Designing a minibinder for thiamine-phosphate synthase

The target is thiamine-phosphate synthase from Verrucomicrobiota, an enzyme of vitamin B1 biosynthesis. The site runs from a pocket lined by beta strands, across several loops, to a patch of helices where nonpolar side chains lie among charged ones.

Target sequence: MSVAHPVLDRAVALYTFVDTAYLGGRPVEAIAEQLCAGGSDLIQLRAKGSSPAEVRSLAERIHPITSRAGVPLVINDHPGIAADLGVEFCHLGQEDFFDAGHTRVGELPGGSRGRPVYGLSTHAPEQAARAVAAGPAYIAIGPVYPTGTKPGARPVTLDYVRWAATNVSIPWFAIGGITLANLGDVMEAGARRICVVSAILNAPDIPQACQEFKTRLLSSRG

The starting binder has 63 residues and two helices: MDDDDYTEKDALKDFIESADLWRRMLLARYRSGQLSKEKYERQIKELDESLEEYKKQYEEEFG

Structure prediction before any mutation:
Amino acid sequence: MSVAHPVLDRAVALYTFVDTAYLGGRPVEAIAEQLCAGGSDLIQLRAKGSSPAEVRSLAERIHPITSRAGVPLVINDHPGIAADLGVEFCHLGQEDFFDAGHTRVGELPGGSRGRPVYGLSTHAPEQAARAVAAGPAYIAIGPVYPTGTKPGARPVTLDYVRWAATNVSIPWFAIGGITLANLGDVMEAGARRICVVSAILNAPDIPQACQEFKTRLLSSRG
Amino acid sequence: MDDDDYTEKDALKDFIESADLWRRMLLARYRSGQLSKEKYERQIKELDESLEEYKKQYEEEFG
């Protein structure tokens, strides 16, 4: 049985992304350095549409940076690469996990040092209950603001966050469309571990954007 | 699974489909003593009201 990473014991966490859809010509190393400097608690490499060889190359470039900063790296969709490189976490969509015929995350590559540790995406309470039964170290709850949500509308997935806050006993992270403008609603629903993608990556000052999110998250603990 | 393709329609559908599980979990918490009778009755009422609203929204916007 692998030991969960200590970062998951934190009551407040900012989970950020090196996401190839949002690089804008910037090198992944520069993005990773800025996310670490801004106070990210976890960083995911997300390279949708990249070949496995490209994902491996990107992970090899950024993992030394995140390791030096003491920030765990998460690889999206590629358990074998995560295991081969000794990366701390791997994240999977629960549909992909179950459609591949798995029932427990222990069936996936774990590496000789208990790495990676696994997280699963979920969209609704039934999916969350099924995912938790598979034994992941954490689950993702979202997207909180799915595509097509009207500006200013209260999305149905805020009720899912409220459900998670009272019913999910393992660490969980809210994800999907979260910005400084809507963060208050997400925190009021009960989330304290937050994933942020574009609102940080598109910011003119990435370390400052990370710090603004962290300040908001920490100030509400009181 | 692609979170960029996950829509409000998908979220409403998934919530509606999870309602029976949510109801069963509330009952289980009540029976185990983790939830008082007053809180259980309130949360069931709130769930049923939200479900009614989301079903109506689904039919009006996507039906």

The binder's N-terminal loop lies along the target loop around T147. Its first helix crosses target P125, V156 and W163, and its second passes target R154 and D159. All structures and binding effects here are predictions from computer-generated interfaces, not measurements. Each candidate carries a few swaps and is compared with the template, meaning the best design so far.

The first candidate combines Y6->L and F15->I, and predicted binding is reduced. In the template, Y6 in the binder's loop rests against target H123 and P143, while F15 on the first helix covers target V156 and D159. The candidate cannot be placed reliably on the target, so its contacts are unknown. Smaller, branched side chains may fit these surfaces poorly, but either swap could be responsible.

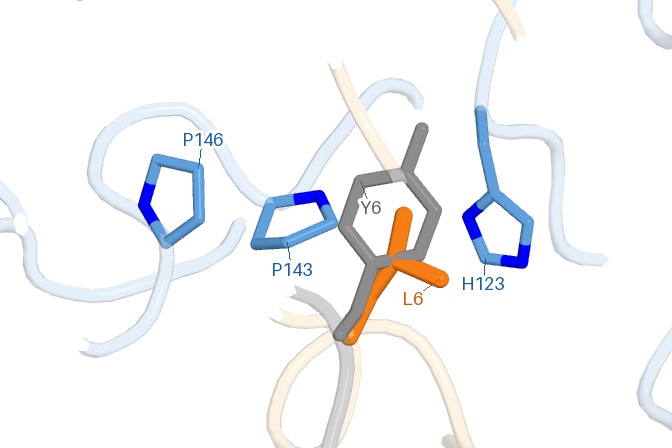
Y6->L beside target H123, P143 and P146, with the old side chain in gray, the new one in orange and target residues in blue. Here and below, any dashes link polar atoms that lie close in one sampled model; only those that persist from model to model count as bonds in the text.

S18->K with M25->V, both on the first helix, is predicted to be deleterious. Binder S18 sits against target P125 and hydrogen-bonds to the backbone of E126, and binder M25 lies on target W163 and N167. No dependable model of the new complex emerges. One plausible reading is that lysine is too long for a place where serine comes so close to the target's backbone.

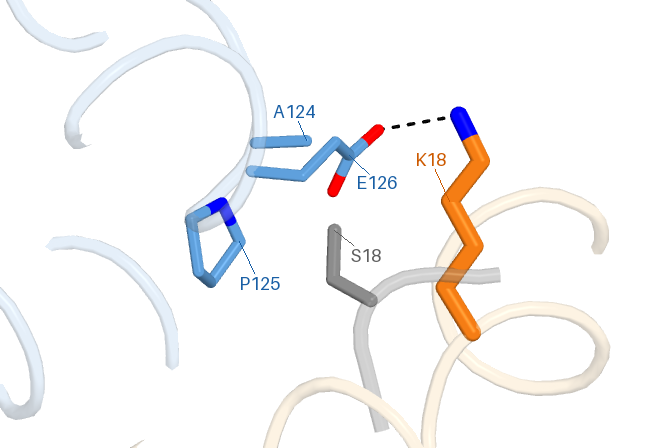
S18->K near target A124, P125 and E126.

Next come L21->Q and R29->L, which lower predicted binding. On the first helix, L21 leans on target E126, and R29 only grazes target T166 and N167. The swaps make a nonpolar position polar and a charged one greasy. Either could be a mismatch, though the candidate's placement is too uncertain to say.

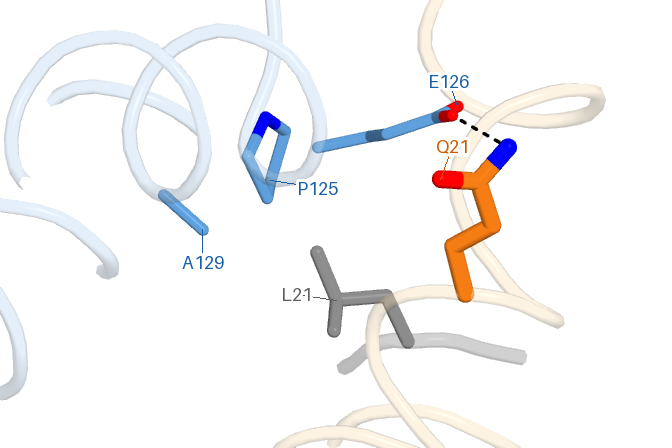
L21->Q near target P125, E126 and A129.

The pair D4->E and E8->R is predicted to be neutral. Binder R8, early in the first helix, keeps the backbone hydrogen bond to target T147 and adds contact with G148. Meanwhile, binder positions 4 and 6 lose their hydrogen bonds to T147, and S18 loses its bond to target E126. Gains and losses may cancel, and the starting design remains the template.

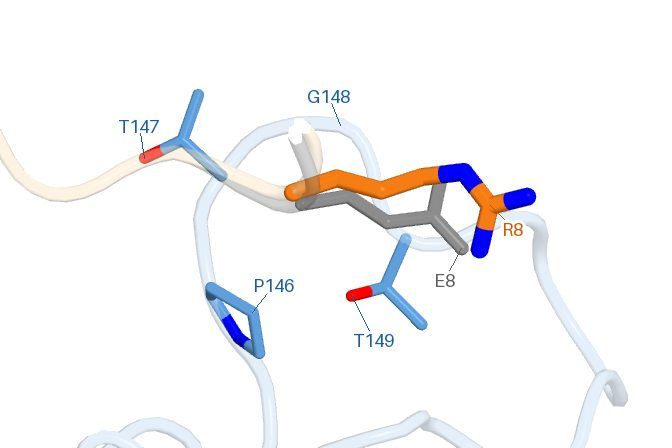
E8->R along the target loop from P146 to T149.

With M1->F and E8->L, predicted binding is essentially unchanged. Binder M1 touches target E95, whereas F1 settles into the strand-lined pocket among target residues including Y15, F17, H91 and I175. Binder L8 keeps the bond to target T147 and reaches G148. Filling the pocket looks attractive, but binder S18 loses its hydrogen bond and Y54 no longer rests on target D159, which may offset it. Neither swap is kept.

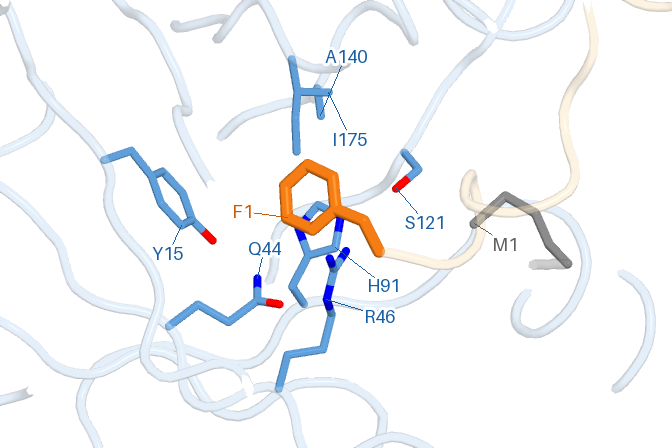
M1->F among target Y15, Q44, H91 and I175, with the old binder laid onto the new pose.

Combining E8->I with E61->L also has a neutral predicted effect. Binder I8 adds contact with target P146 and G148 while holding the backbone bond to T147. On the second helix, L61 gives up a faint contact with target K150, and Y54 loses its hydrogen bond to target R154. The extra packing brings no net gain here, so the template stands.

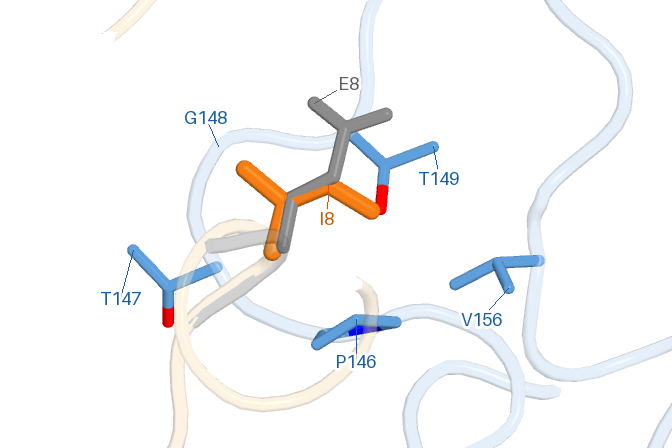
E8->I near target P146, T147, G148 and V156.

A11->F together with Y54->R reduces predicted binding. Binder A11 sits at the edge of contact with target P146, V156 and T157. Binder Y54 does more, lying against target V156 and D159 and hydrogen-bonding to R154 and D159. The candidate has no trustworthy bound structure. Phenylalanine might crowd the space around alanine, or arginine might be a poor substitute for a ring with a polar tip.

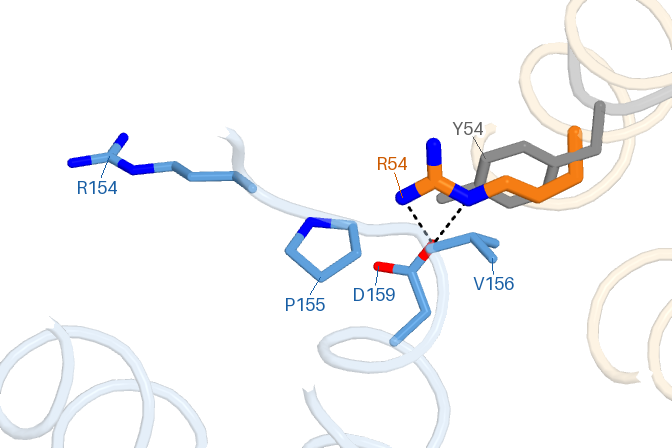
Y54->R near target R154, V156 and D159.

Q34->K and S50->R are predicted to be beneficial. Binder position 34, in the loop between the helices, makes no lasting target contact before or after. On the second helix, S50 hardly reaches target D159, but the longer R50 lies against it and forms a salt bridge. That is the likelier source of the gain, even though it puts a positive charge near target R154 and binder Y54 loses its bond to that residue. This candidate becomes the template.

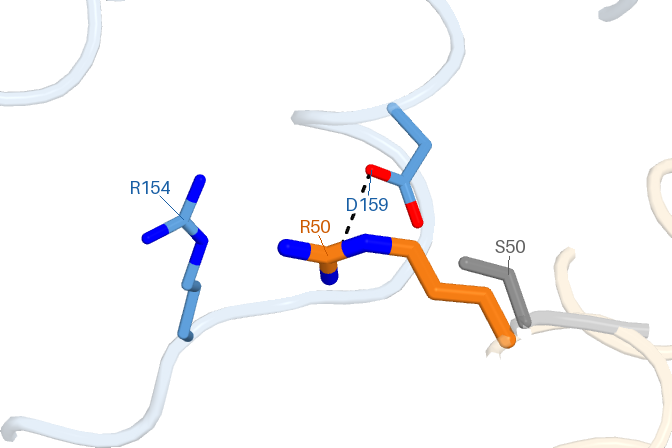
S50->R beside target R154 and D159.

Predicted binding falls with E17->D and R50->Y. Binder E17 only brushes target E126, whereas R50 supplies the salt bridge to target D159. The new contacts cannot be modelled with confidence, but uncharged tyrosine cannot form that bridge, making it the more obvious suspect.

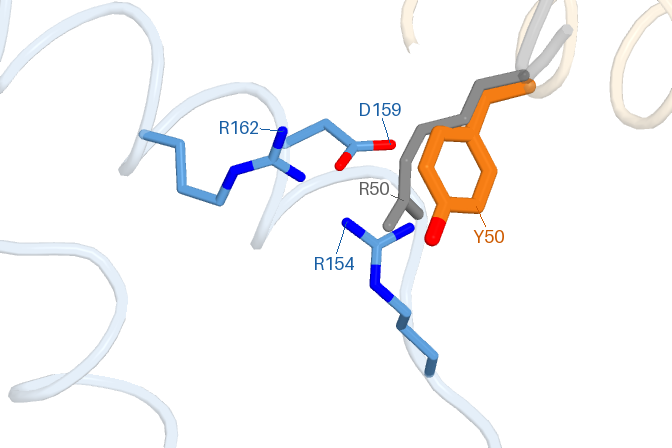
R50->Y near target R154, D159 and R162.

The next candidate carries F15->M and L21->F, and predicted binding is improved. Binder M15 retains contact with target V156 and D159 and extends to P125 and Y160, perhaps because a flexible chain follows this surface better than a rigid ring. Binder F21 covers target P125 and E126, as leucine does in the template, and also reaches A129. Binder D14 and W22 lose some packing. The two swaps cannot be credited separately, and both enter the template.

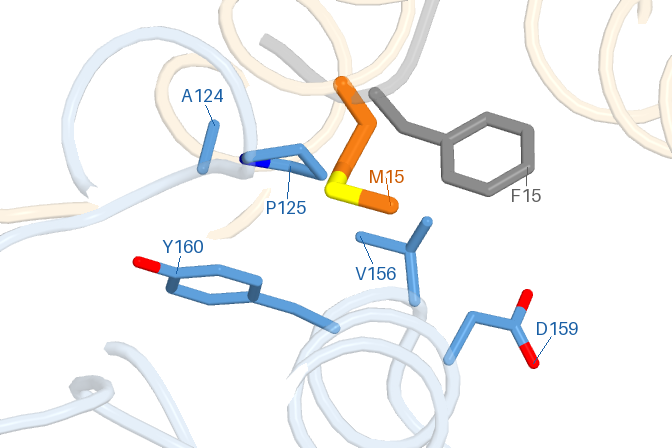
F15->M among target P125, V156, D159 and Y160.

D14->V with W22->F is predicted to be strongly deleterious. Locally, these first-helix swaps look harmless: V14 turns a light touch on target A124 into firmer contact, and F22 stays on target W163 while adding P125. Between them, however, binder S18 loses both its packing on target P125 and its bond to the E126 backbone. The helix may sit differently, at a cost the new nonpolar contacts do not repay.

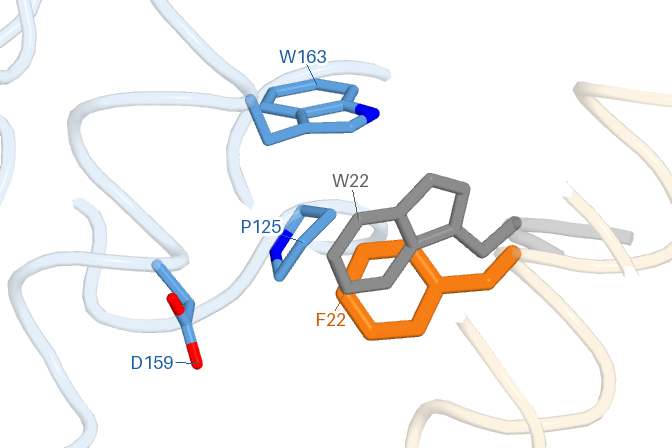
W22->F near target P125, D159 and W163.

For Y6->M and S18->T, predicted binding is sharply reduced. The template's Y6 spreads over target H123, P143 and P146, and its S18 bonds to the backbone of target E126. With no reliable placement for the candidate, the cause stays open. Methionine lacks tyrosine's flat face, and threonine keeps the hydroxyl but adds a methyl group where space may be tight.

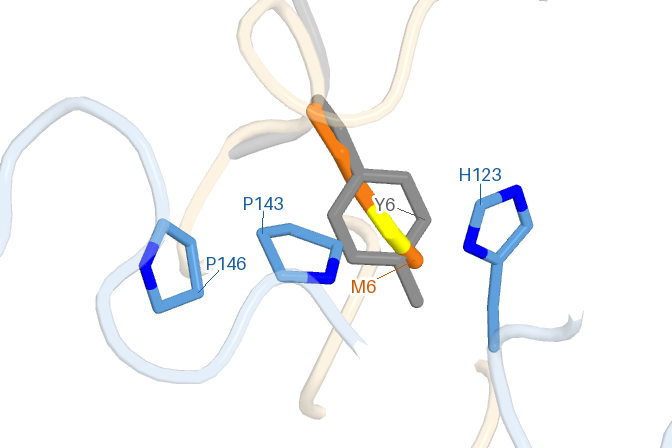
Y6->M beside target H123, P143 and P146.

Four swaps arrive together, E8->L, E17->G, R29->K and L51->V, and the set is predicted to be beneficial. Binder L8 adds contact with target G148, and K29 hydrogen-bonds to target N167, which arginine scarcely reaches. Binder G17 remains marginal at target E126, and position 51 stays off the interface. Elsewhere, binder E61 gains a salt bridge with target K150. Since E8->L also appears in a neutral candidate, the new polar contacts may matter here. All four swaps carry forward.

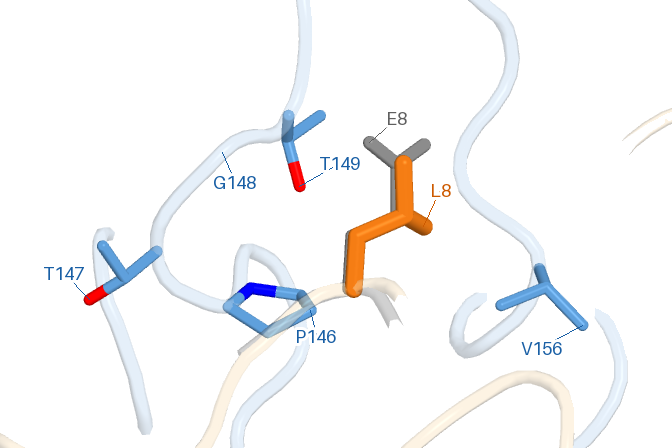
E8->L near target P146, T147, G148 and V156.

M15->F and E61->L reduce predicted binding. Restoring phenylalanine at binder position 15 gives up target A124, P125 and Y160, leaving V156 and D159. Binder L61 cannot keep the salt bridge to target K150, and S18 loses its hydrogen bond too. The result fits a preference for methionine at position 15, although the lost charge pair may contribute.

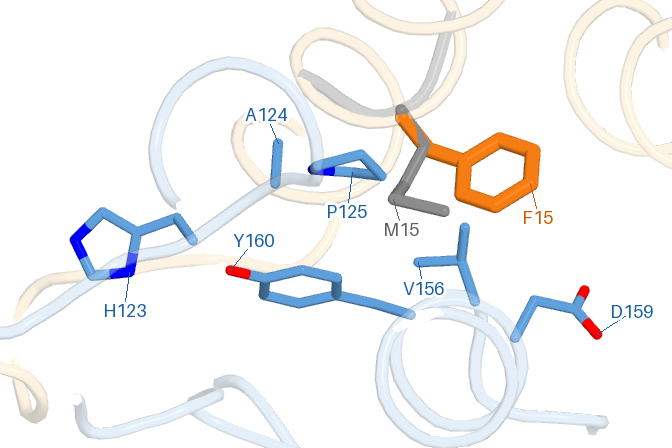
M15->F among target A124, P125, V156, D159 and Y160.

With L8->I and M25->G, predicted binding improves. Binder I8 keeps leucine's contacts with target T147 and G148 and adds P146, perhaps because it branches closer to the backbone. Binder G25 abandons methionine's contacts with target W163 and N167, so the contacts do not explain any benefit from that swap. Both join the template.

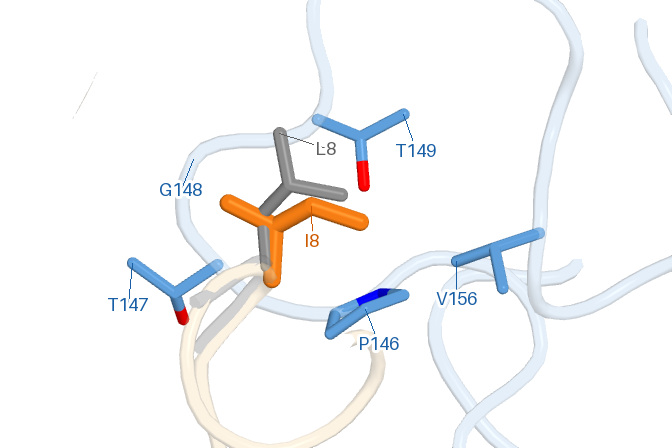
L8->I near target P146, T147, G148 and V156.

D3->Y paired with E46->K is predicted to be neutral. In the binder's loop, D3 touches target P143, while Y3 also reaches H123, G142 and I175 and hydrogen-bonds to S121. Binder position 46, on the second helix, stays clear of the target. It is not evident why the added contacts bring no gain, and the template is retained.

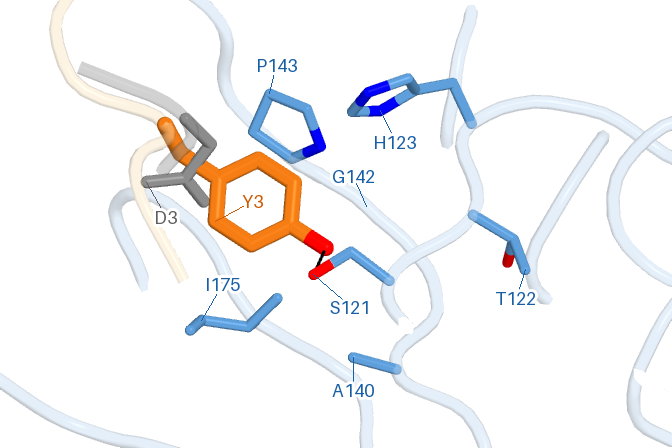
D3->Y among target S121, H123, G142, P143 and I175.

D2->R and D3->N leave predicted binding about the same. The two loop positions roughly trade partners: binder position 2 moves from target K48 to P143 and gains a backbone hydrogen bond to R46, while position 3 leaves P143 for a glancing contact with K48. Binder Y54 also loses its packing on target D159. The tip of the loop seems to tolerate several arrangements, and neither swap is adopted.

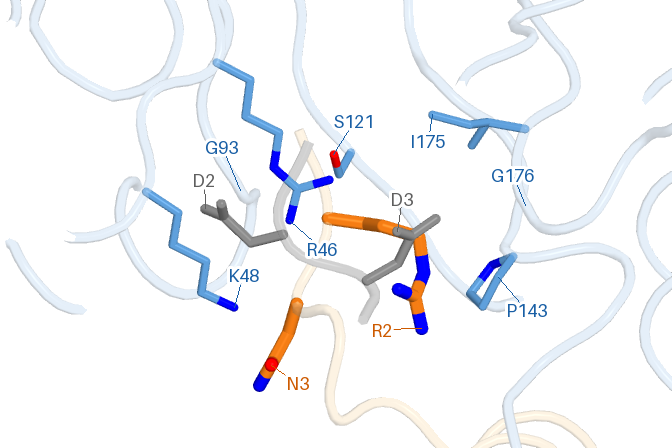
D2->R and D3->N near target R46, K48 and P143.

The best design overall is the template produced by L8->I and M25->G: MDDDDYTIKDALKDMIGSADFWRRGLLAKYRSGKLSKEKYERQIKELDERVEEYKKQYEEEFG

Relative to the start, it carries E8->I, F15->M, E17->G, L21->F, M25->G, R29->K, Q34->K, S50->R and L51->V. Its predicted binding is greatly improved, and its interface is modelled with confidence.

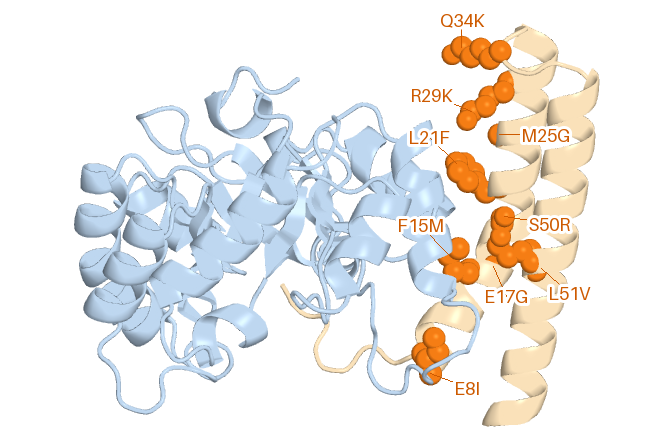
The whole final complex, with the target in pale blue, the binder in pale orange and side chains that differ from the start as orange spheres.

Against this target, the predictions favor a binder that pairs its backbone with target T147 through positions 6 and 8, with tyrosine at 6 and a branched nonpolar residue such as isoleucine at 8. Along the first helix, they favor flexible methionine at 15 between target P125 and V156, small serine at 18 against the backbone of target E126, phenylalanine at 21 reaching target A129, and tryptophan at 22 on target W163. Around that core they favor polar partners: binder R50 and Y54 for target D159, binder K29 for target N167, and binder E61 for target K150.

Because every swap comes with at least one other, these preferences are inferences. The predictions argue against enlarging binder S18, shrinking Y6 or W22, making position 21 polar, or removing the partners of target D159. They show little reward for adding aromatic rings at binder positions 1 and 3, even when those rings find plenty of target to touch.